Side-chain requirements of a nanobody directed at a viral glutaredoxin

The site on this viral glutaredoxin posed a problem of mixed chemistry. Formed largely from loops, it set aromatic and aliphatic side chains among charged residues and exposed peptide groups, so that a binder had to cover nonpolar surface while compensating polar atoms for the water they lost. All structures and binding effects described here came from computation, and none was measured.

Target sequence: MKIEIYGIPEELFKCPGCIAAVDFCKSYSFDYEFIPVLIKDESPIGFRYDIERIDECKTRANKDTRPRQYPQIFVDDKWIGGYQTFKEKYEAGEL

Starting nanobody sequence: QVQLVESGGGLVQAGGSLRLSCAASGFTISGYPVGWYRQAPGKQRELVAAIYGKDHTDYADFVKGRFTISRGNAKNTVYLQMNSLSVEDTAVYYCATRVIDFGIYVNRDYWGQGTQVTVSS

Predicted structure:
């Protein structure tokens, strides 16, 4: 099972869903890739959007607009949605 | 509306201490990065300390060990405890934050008005 999480690194900005998704993967020992959509710039509190990764996420999810919330989770290249949807589908055996 | 207000500056003798406060309104500051900056006359504004993410902190080399940045989340406030002050610490001190808005993907910085710290020898 290939899991990809587009999200915000906890060292840059608090994203409870991103933290929960990563913790969920760790608790089940899933292999996952975390793909940051926000990256540090030149200043200690300066951050910028990684627009290329954001547009990649939008295109992969077959959406017309950029994500309004994170995380955005893919399992075996299929767009699943946010953490709650990912958790529910896994627990129902639907992944 | 997002607003930051600094307080706690003043006149202090060298070797003394001050605690600066950065009070936030219009948002909950605990989820956002906050930096303390200073600017002395004729000098560029420079970072003093920052707190961000899950309580990560950074300090400029010149203040490490003397100053401590912290959150007072119950009061929606970020503090800068300044100890062992010297004349070189004389400056206007500002707090700043960056509010991130995924609805429009625009970074927006907010700054306080500043508070004067004057250290006499």
């Amino acid at each position: 099972m290939k899991i990809e999480i587009y999200g915000i690194p906890e060292e840059l900005f608090k994203c409870p869903g991103c933290i929960a998704a990563v913790d969920f993967c760790k608790s089940y020992s899933f292999d996952y890739e975390f793909i940051p959509v926000l990256i540090k710039d030149e200043s200690p509190i300066g951050f910028r959007y990684d627009i290329e990764r954001i547009d990649e996420c939008k295109t992969r999810a077959n959406k017309d607009t950029r994500p309004r919330q994170y995380p955005q989770i893919f399992v075996d290249d299929k767009w699943i949605g946010g953490y709650q949807t990912f958790k529910e589908k896994y627990e129902a055996g639907e992944l | 509306q997002v607003q930051l207000v600094e307080s706690g500056g003043g006149l202090v003798q060298a070797g003394g201490s001050l605690r600066l406060s950065c009070a936030a309104s219009g948002f909950t500051i605990s989820g956002y990065p906050v930096g303390w900056y200073r600017q002395a006359p004729g000098k560029q504004r420079e970072l003093v300390a920052a707190i961000y993410g899950k309580d990560h902190t950074d300090y400029a080399d010149f203040v490490k060990g003397r100053f401590t940045i912290s959150r007072g989340n119950a009061k929606n406030t970020v503090y800068l405890q300044m100890n062992s002050l010297s004349v070189e610490d004389t400056a206007v001190y500002y707090c700043a934050t960056r509010v991130i808005d995924f609805g429009i993907y625009v970074n927006r910085d907010y700054w306080g008005q500043g508070t004067q710290v004057t250290v006499s020898s």

Residues were numbered sequentially along each chain, without an antibody numbering scheme. In the starting model, the binder's CDR1 lay against target Phe13 and Phe47, CDR2 against Glu10 and Glu11, and the framework against Pro44 and Ile45, while CDR3 covered the target surface around Tyr49. Each variant was made from, and compared with, the template, meaning the best design up to that point. All mutations were in the binder.

1. With Asn107Ser, the predicted association with the target seemed to hold. Asn107, in CDR3, had rested against target Tyr49, which the shorter serine only grazed. New contacts elsewhere, including a hydrogen bond from the binder's Val106 backbone to that tyrosine, may have compensated. The starting design remained the template.

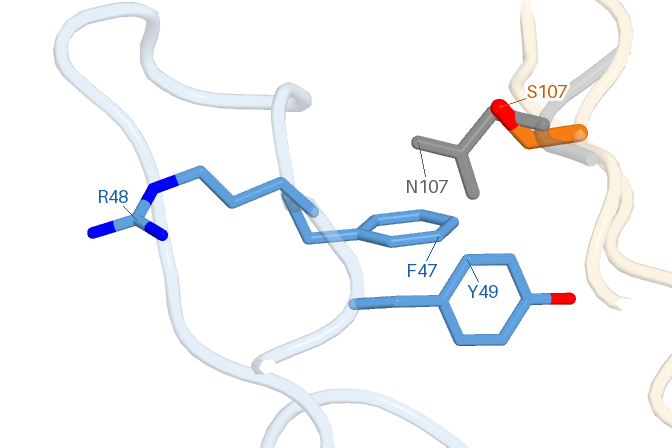
Asn107Ser beside target Phe47, Arg48 and Tyr49, with the old side chain in gray, the new in orange and target residues in blue. Dashes in these pictures mark polar contacts in a single prediction; the description keeps to bonds found in a majority of the models.

2. With Val106Trp installed, the nanobody was predicted to be an equivalent binder. This CDR3 residue went from marginal contact with target Tyr49 to a backbone hydrogen bond with it, while binder Ile100 lost its packing there. The large indole found no packing of its own, and the mutation was not kept.

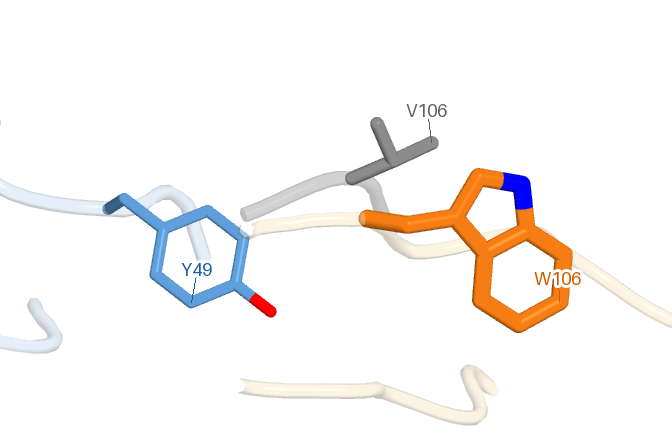
Val106Trp beside target Tyr49.

3. The modelled binding of the Gly31Val variant paralleled that of the template. Gly31, in CDR1, had scarcely reached target Phe13 and Lys14. The variant could not be placed reliably, so whether valine engaged them was unknown. The template was unchanged.

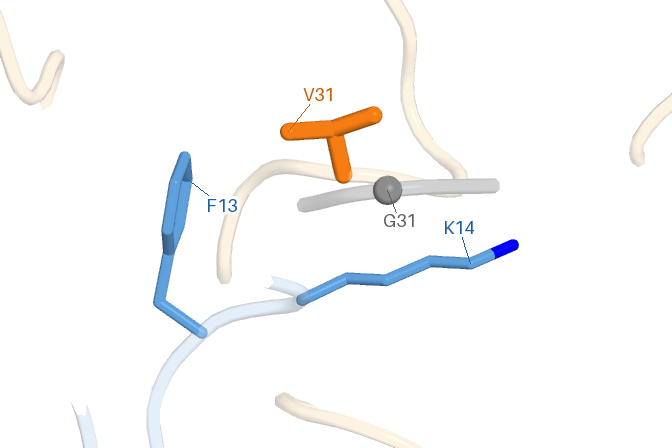
Gly31Val with target Phe13 and Lys14.

4. After Tyr52Arg/Arg98Ile/Tyr105Met, predicted binding deteriorated. In the template, Tyr52 of CDR2 lay against target Glu11, and Arg98 of CDR3 paired with target Asp41. Tyr105, also in CDR3, packed among target Tyr49, Ile54 and Arg66 and hydrogen-bonded to Tyr70 and the Pro67 backbone. Losing the charge and hydroxyl groups was a plausible cost, but the variant gave no dependable structure, and no single mutation could be blamed. All three were discarded.

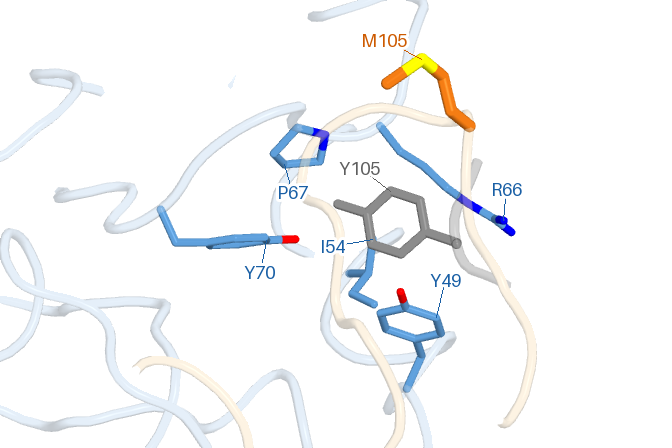
Tyr105Met, laid onto the template's pose, with target Tyr49, Ile54, Arg66, Pro67 and Tyr70.

5. Asn107Leu appeared neutral for predicted binding and was set aside. Leucine kept the contact with target Tyr49 and added Phe47, as suited a nonpolar side chain beside two rings, while the salt bridge between binder Arg98 and target Asp41 disappeared. Together with the serine result, this suggested a tolerant position.

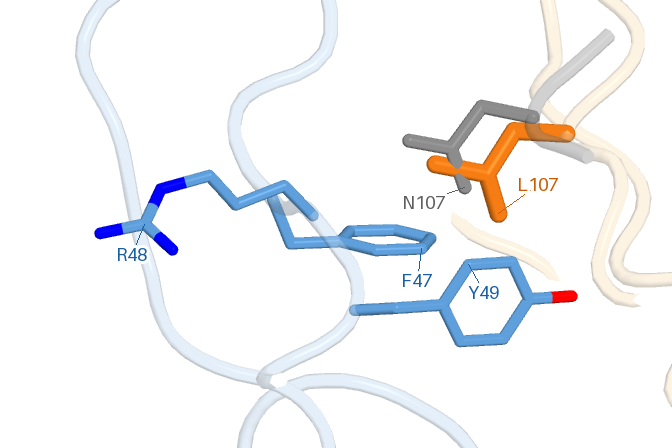
Asn107Leu with target Phe47, Arg48 and Tyr49.

6. With Arg98Asn, the computed association seemed to deteriorate, and arginine was retained. It had formed a salt bridge with target Asp41 and a hydrogen bond to the Phe47 backbone. No reliable pose emerged for the shorter, neutral asparagine. Since variant 5 had lost the salt bridge without a net penalty, arginine's reach to the target backbone may have mattered as much as its charge.

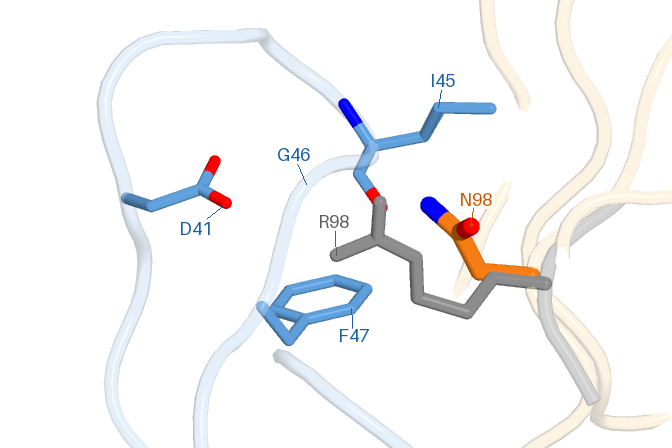
Arg98Asn, laid onto the template's pose, with target Asp41, Ile45, Gly46 and Phe47.

7. With Pro33Phe installed, the nanobody was expected to be an inferior binder. Pro33, in CDR1, had sat against target Phe47, whereas the phenylalanine variant's placement was uncertain. A bulky ring may have crowded the interface, or the loop may have needed proline's restraint on its backbone. Proline stayed.

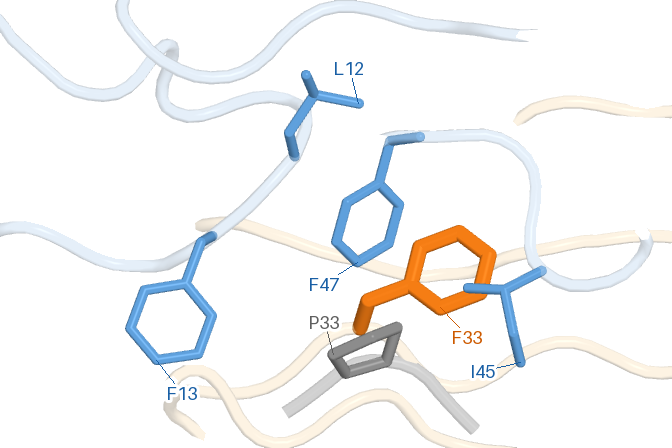
Pro33Phe with target Leu12, Phe13, Ile45 and Phe47.

8. The Val106Asn variant matched the template in predicted binding and was not adopted. Valine had only brushed target Tyr49, and the asparagine's contacts could not be assigned with confidence. Tolerance of both an amide and an indole implied that this side chain contributed little in the starting design.

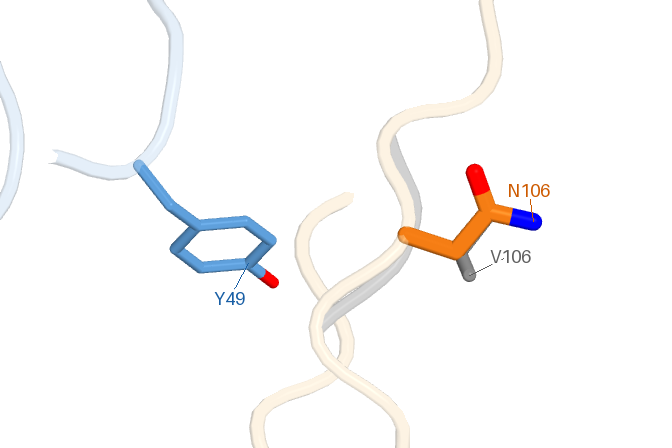
Val106Asn beside target Tyr49.

9. After His56Ser, modelled binding remained comparable. Shortening this CDR2 residue removed most of its contact with target Glu11, but binder Lys54 gained packing and a salt bridge with target Glu10. These changes may have offset one another, and the template stood.

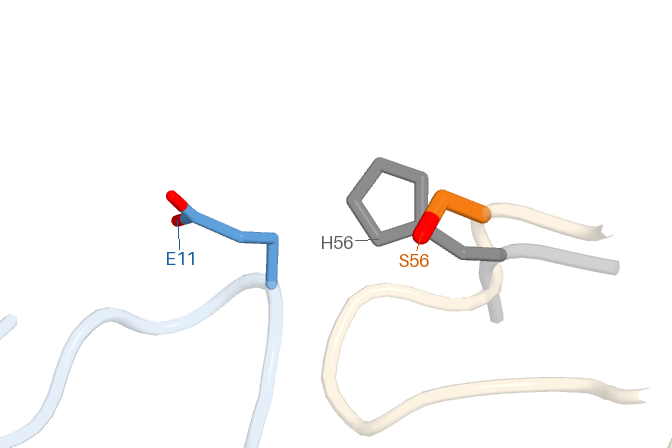
His56Ser beside target Glu11.

10. Gly53Arg/Ala96Val/Tyr105Met appeared to hurt predicted binding and was rejected. Gly53 of CDR2 had lain at the edge of the target's Glu10–Phe13 loop, and Ala96 of CDR3 had hardly met target Ile45. The variant yielded no trustworthy pose. It shared with variant 4 the loss of Tyr105, whose hydroxyl bonds methionine could not reproduce, but added bulk at the two small positions was also a possible cause.

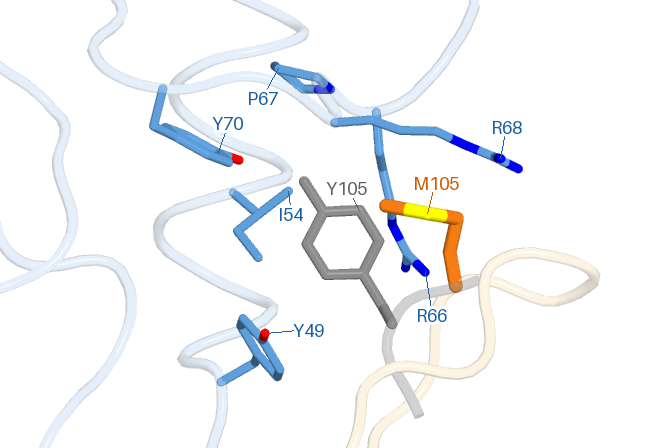
Tyr105Met with target Tyr49, Ile54, Arg66, Pro67, Arg68 and Tyr70.

11. With Tyr52Leu/Gly53Ser/Lys54Asn, the predicted association seemed to improve. Leu52 preserved the packing against target Glu11. Where glycine had made little contact, Ser53 hydrogen-bonded to the backbone of target Glu10 and Phe13, formed a main-chain bond with Glu11 and packed against Phe13. Asn54 lay against both glutamates but lacked lysine's main-chain bond to Glu10. A small hydroxyl side chain plausibly suited the loop's exposed peptide groups, although its contribution was not isolated. This variant became the template.

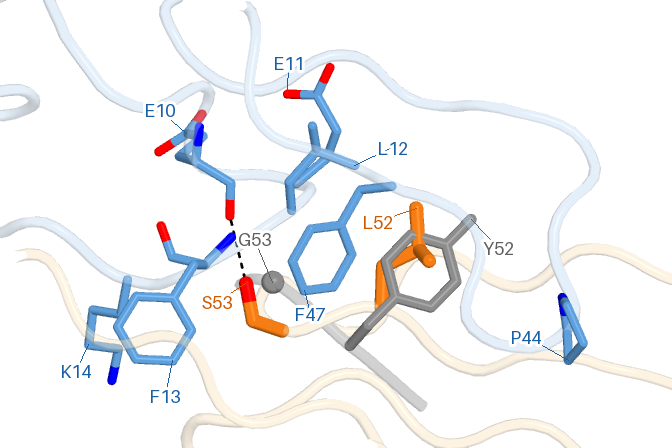
Gly53Ser and Tyr52Leu with target Glu10 to Lys14, Pro44 and Phe47.

12. With Val106Ser installed, the nanobody was predicted to bind about as well as the new template. Valine and serine made the same backbone hydrogen bond to target Tyr49, an interaction that required no particular side chain. Valine was kept in the template.

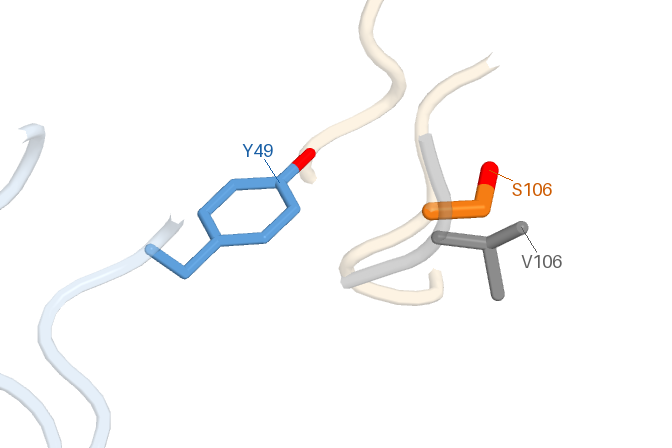
Val106Ser beside target Tyr49.

13. The Leu52Tyr/Asp101Gly/Phe102Gly variant greatly underperformed the template in computed binding and was dropped. Leu52 had contacted target Glu11. In CDR3, the Asp101 backbone had bonded to target Tyr49, and Phe102 had nestled among target Ile8, Tyr49, Arg68 and Tyr70. No convincing complex was obtained. Two adjacent glycines removed the ring and probably loosened the loop, though these effects were inseparable from the reversion at position 52.

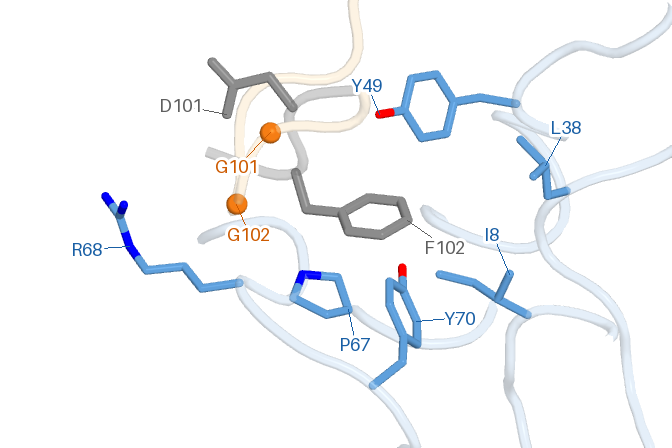
Phe102Gly and Asp101Gly with target Ile8, Leu38, Tyr49, Arg68 and Tyr70.

14. After Asp58Ser/Arg98Leu/Asp101Tyr, predicted binding deteriorated sharply. In the template, Asp58 of CDR2 formed a salt bridge with target Lys40, Arg98 packed against target Phe47 and bonded to its backbone, and the Asp101 backbone bonded to target Tyr49. The variant's geometry was unresolved. The result agreed with the cost of replacing Arg98 alone, but the aspartate mutations could have added to it. None was retained.

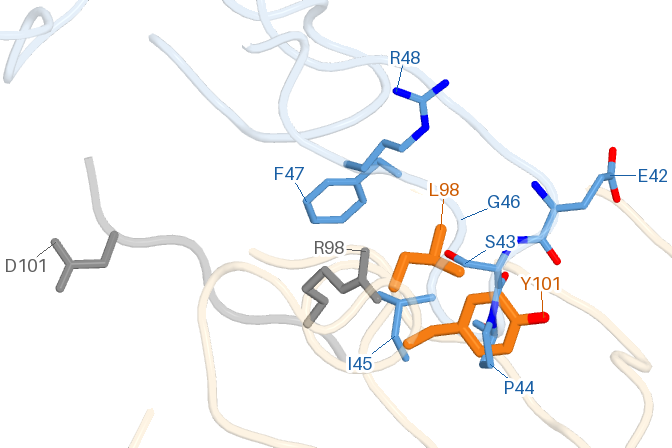
Arg98Leu and Asp101Tyr, laid onto the template's pose, with target Glu42 to Arg48.

15. Phe102His appeared to hurt predicted binding severely. Phenylalanine had occupied the patch formed by target Ile8, Tyr49, Arg68 and Tyr70, and the histidine variant could not be positioned reliably. As a single mutation, it showed this position's sensitivity directly. A flat ring was apparently insufficient, perhaps because the smaller, polar imidazole was costly to bury against a largely nonpolar surface. Phenylalanine stayed.

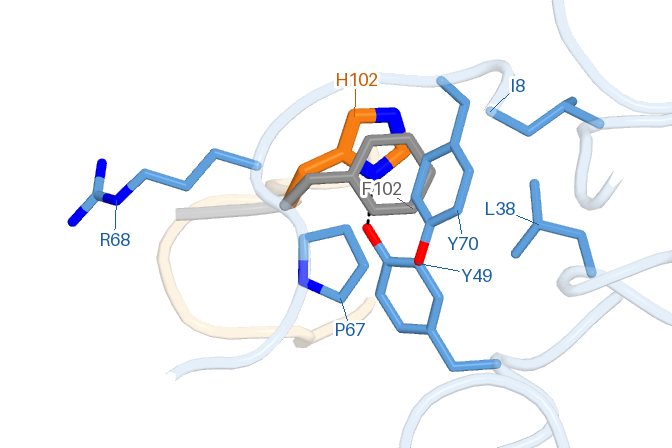
Phe102His with target Ile8, Leu38, Tyr49, Arg68 and Tyr70.

16. With Gly31Leu, the modelled association seemed to improve greatly. In place of glycine's glancing contact, leucine packed against target Phe13 and Lys14 and made a main-chain hydrogen bond with Lys14. Nearby, binder Pro33 exchanged target Phe47 for Leu12, and Asn54 gained a bond to the target Glu10 backbone as Ser53 lost one. Leucine probably covered nonpolar surface on the ring and the lysine. Valine's neutrality in variant 3 may have reflected its shorter, β-branched shape or the different CDR2 of that template. The leucine variant became the template.

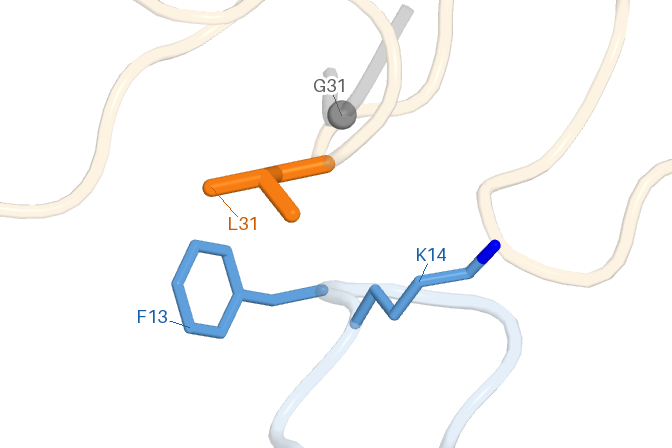
Gly31Leu with target Phe13 and Lys14.

17. With Val106Ser installed on this template, the nanobody was predicted to be a superior binder, and the mutation was carried forward. The backbone hydrogen bond to target Tyr49 persisted, while binder Asp101 and Asn107 lost their bonds to that residue, and Asn107 another to target Phe47. These contacts did not explain the gain. Because the same mutation had been neutral in variant 12, its benefit appeared to depend on the surrounding sequence.

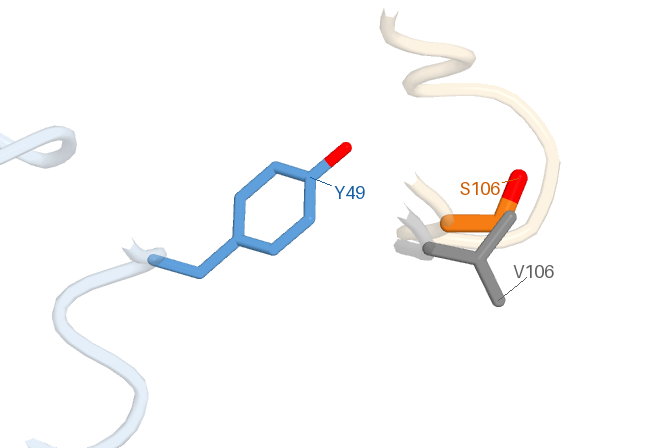
Val106Ser with target Tyr49.

18. The Tyr32Phe/Ala50Arg/Phe102Leu variant fell far below the template in predicted binding and was discarded. Position 32, in CDR1, still packed against target Phe13, and position 50, in CDR2, still only skirted target Pro44 and Ile45. Leu102 kept contact with target Ile8, Tyr49 and Tyr70 but missed Leu38, which phenylalanine had reached in this template. Poorer filling of that patch was consistent with variants 13 and 15, although the other mutations, or the lost bond between binder Asn54 and target Glu10, could have contributed.

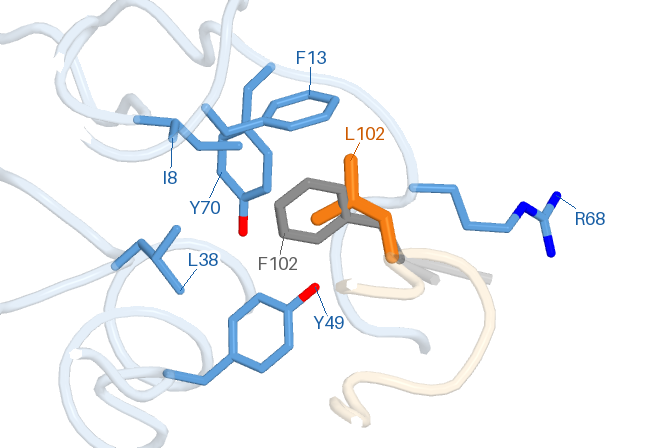
Phe102Leu with target Ile8, Phe13, Leu38, Tyr49, Arg68 and Tyr70.

19. After Leu31Thr/Tyr32Leu/Asn54Asp, computed binding deteriorated greatly, and the template was retained. Thr31 still touched target Lys14 but lost both the main-chain bond to it and the packing against Phe13, whereas Leu32 preserved its own contact with that ring. Asp54 lost asparagine's contacts with target Glu10 and placed a negative charge beside Glu11. Reduced nonpolar coverage and electrostatic repulsion were both plausible causes, and the variant did not separate them.

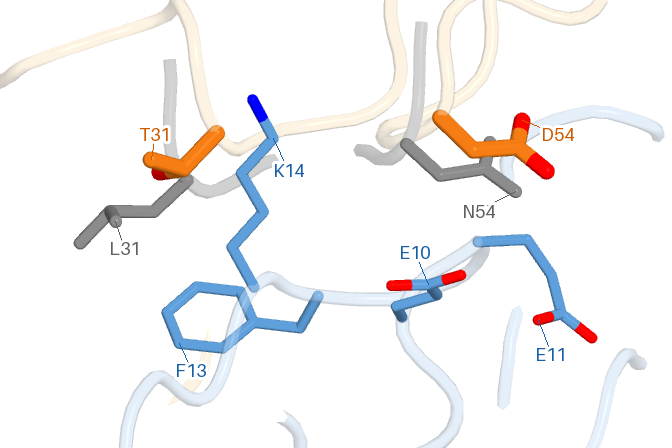
Leu31Thr and Asn54Asp with target Glu10, Glu11, Phe13 and Lys14.

The best design overall was variant 17, which carried Gly31Leu/Tyr52Leu/Gly53Ser/Lys54Asn/Val106Ser. It was predicted to bind far better than the starting nanobody, and its interface was modelled with confidence.

Final sequence: QVQLVESGGGLVQAGGSLRLSCAASGFTISLYPVGWYRQAPGKQRELVAAILSNDHTDYADFVKGRFTISRGNAKNTVYLQMNSLSVEDTAVYYCATRVIDFGIYSNRDYWGQGTQVTVSS

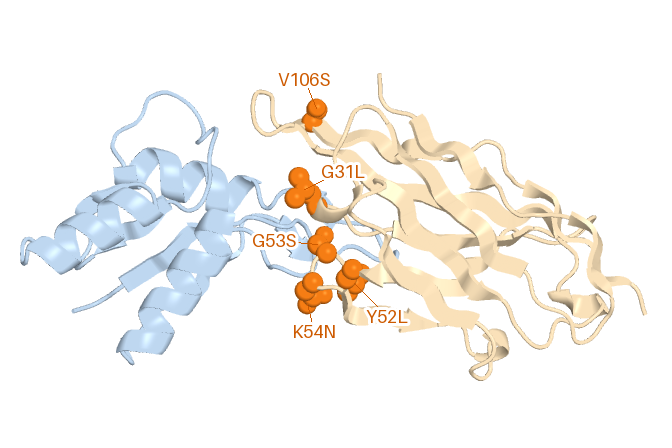
The whole final complex, with the target in pale blue, the binder in pale orange and side chains differing from the start as orange spheres.

Taken together, the predictions favored a binder that combined nonpolar packing with hydrogen bonds to the target's backbone. Along the target's Glu10–Lys14 loop, they favored leucine at binder position 31, covering Phe13 and Lys14, and the CDR2 set of Leu52, Ser53 and Asn54, which was supported only as a group and offered neutral polar side chains to an acidic surface. Compact proline was preferred to phenylalanine at position 33.

In CDR3, they favored a nonpolar aromatic ring at position 102, against target Ile8, Leu38, Tyr49 and Tyr70, and arginine at 98, reaching target Asp41 and the Phe47 backbone. Tyrosine at 105 supplied both packing and hydrogen bonds, although it was replaced only alongside other residues. Positions 56, 106 and 107 tolerated the changes tried, with serine at 106 preferred once Leu31 was present. The predictions argued against a smaller or more polar residue at 102, a shorter neutral one at 98 and aromatic bulk at 33. Less directly, they also argued against removing Tyr105 or placing an acid at position 54, beside the target's glutamates.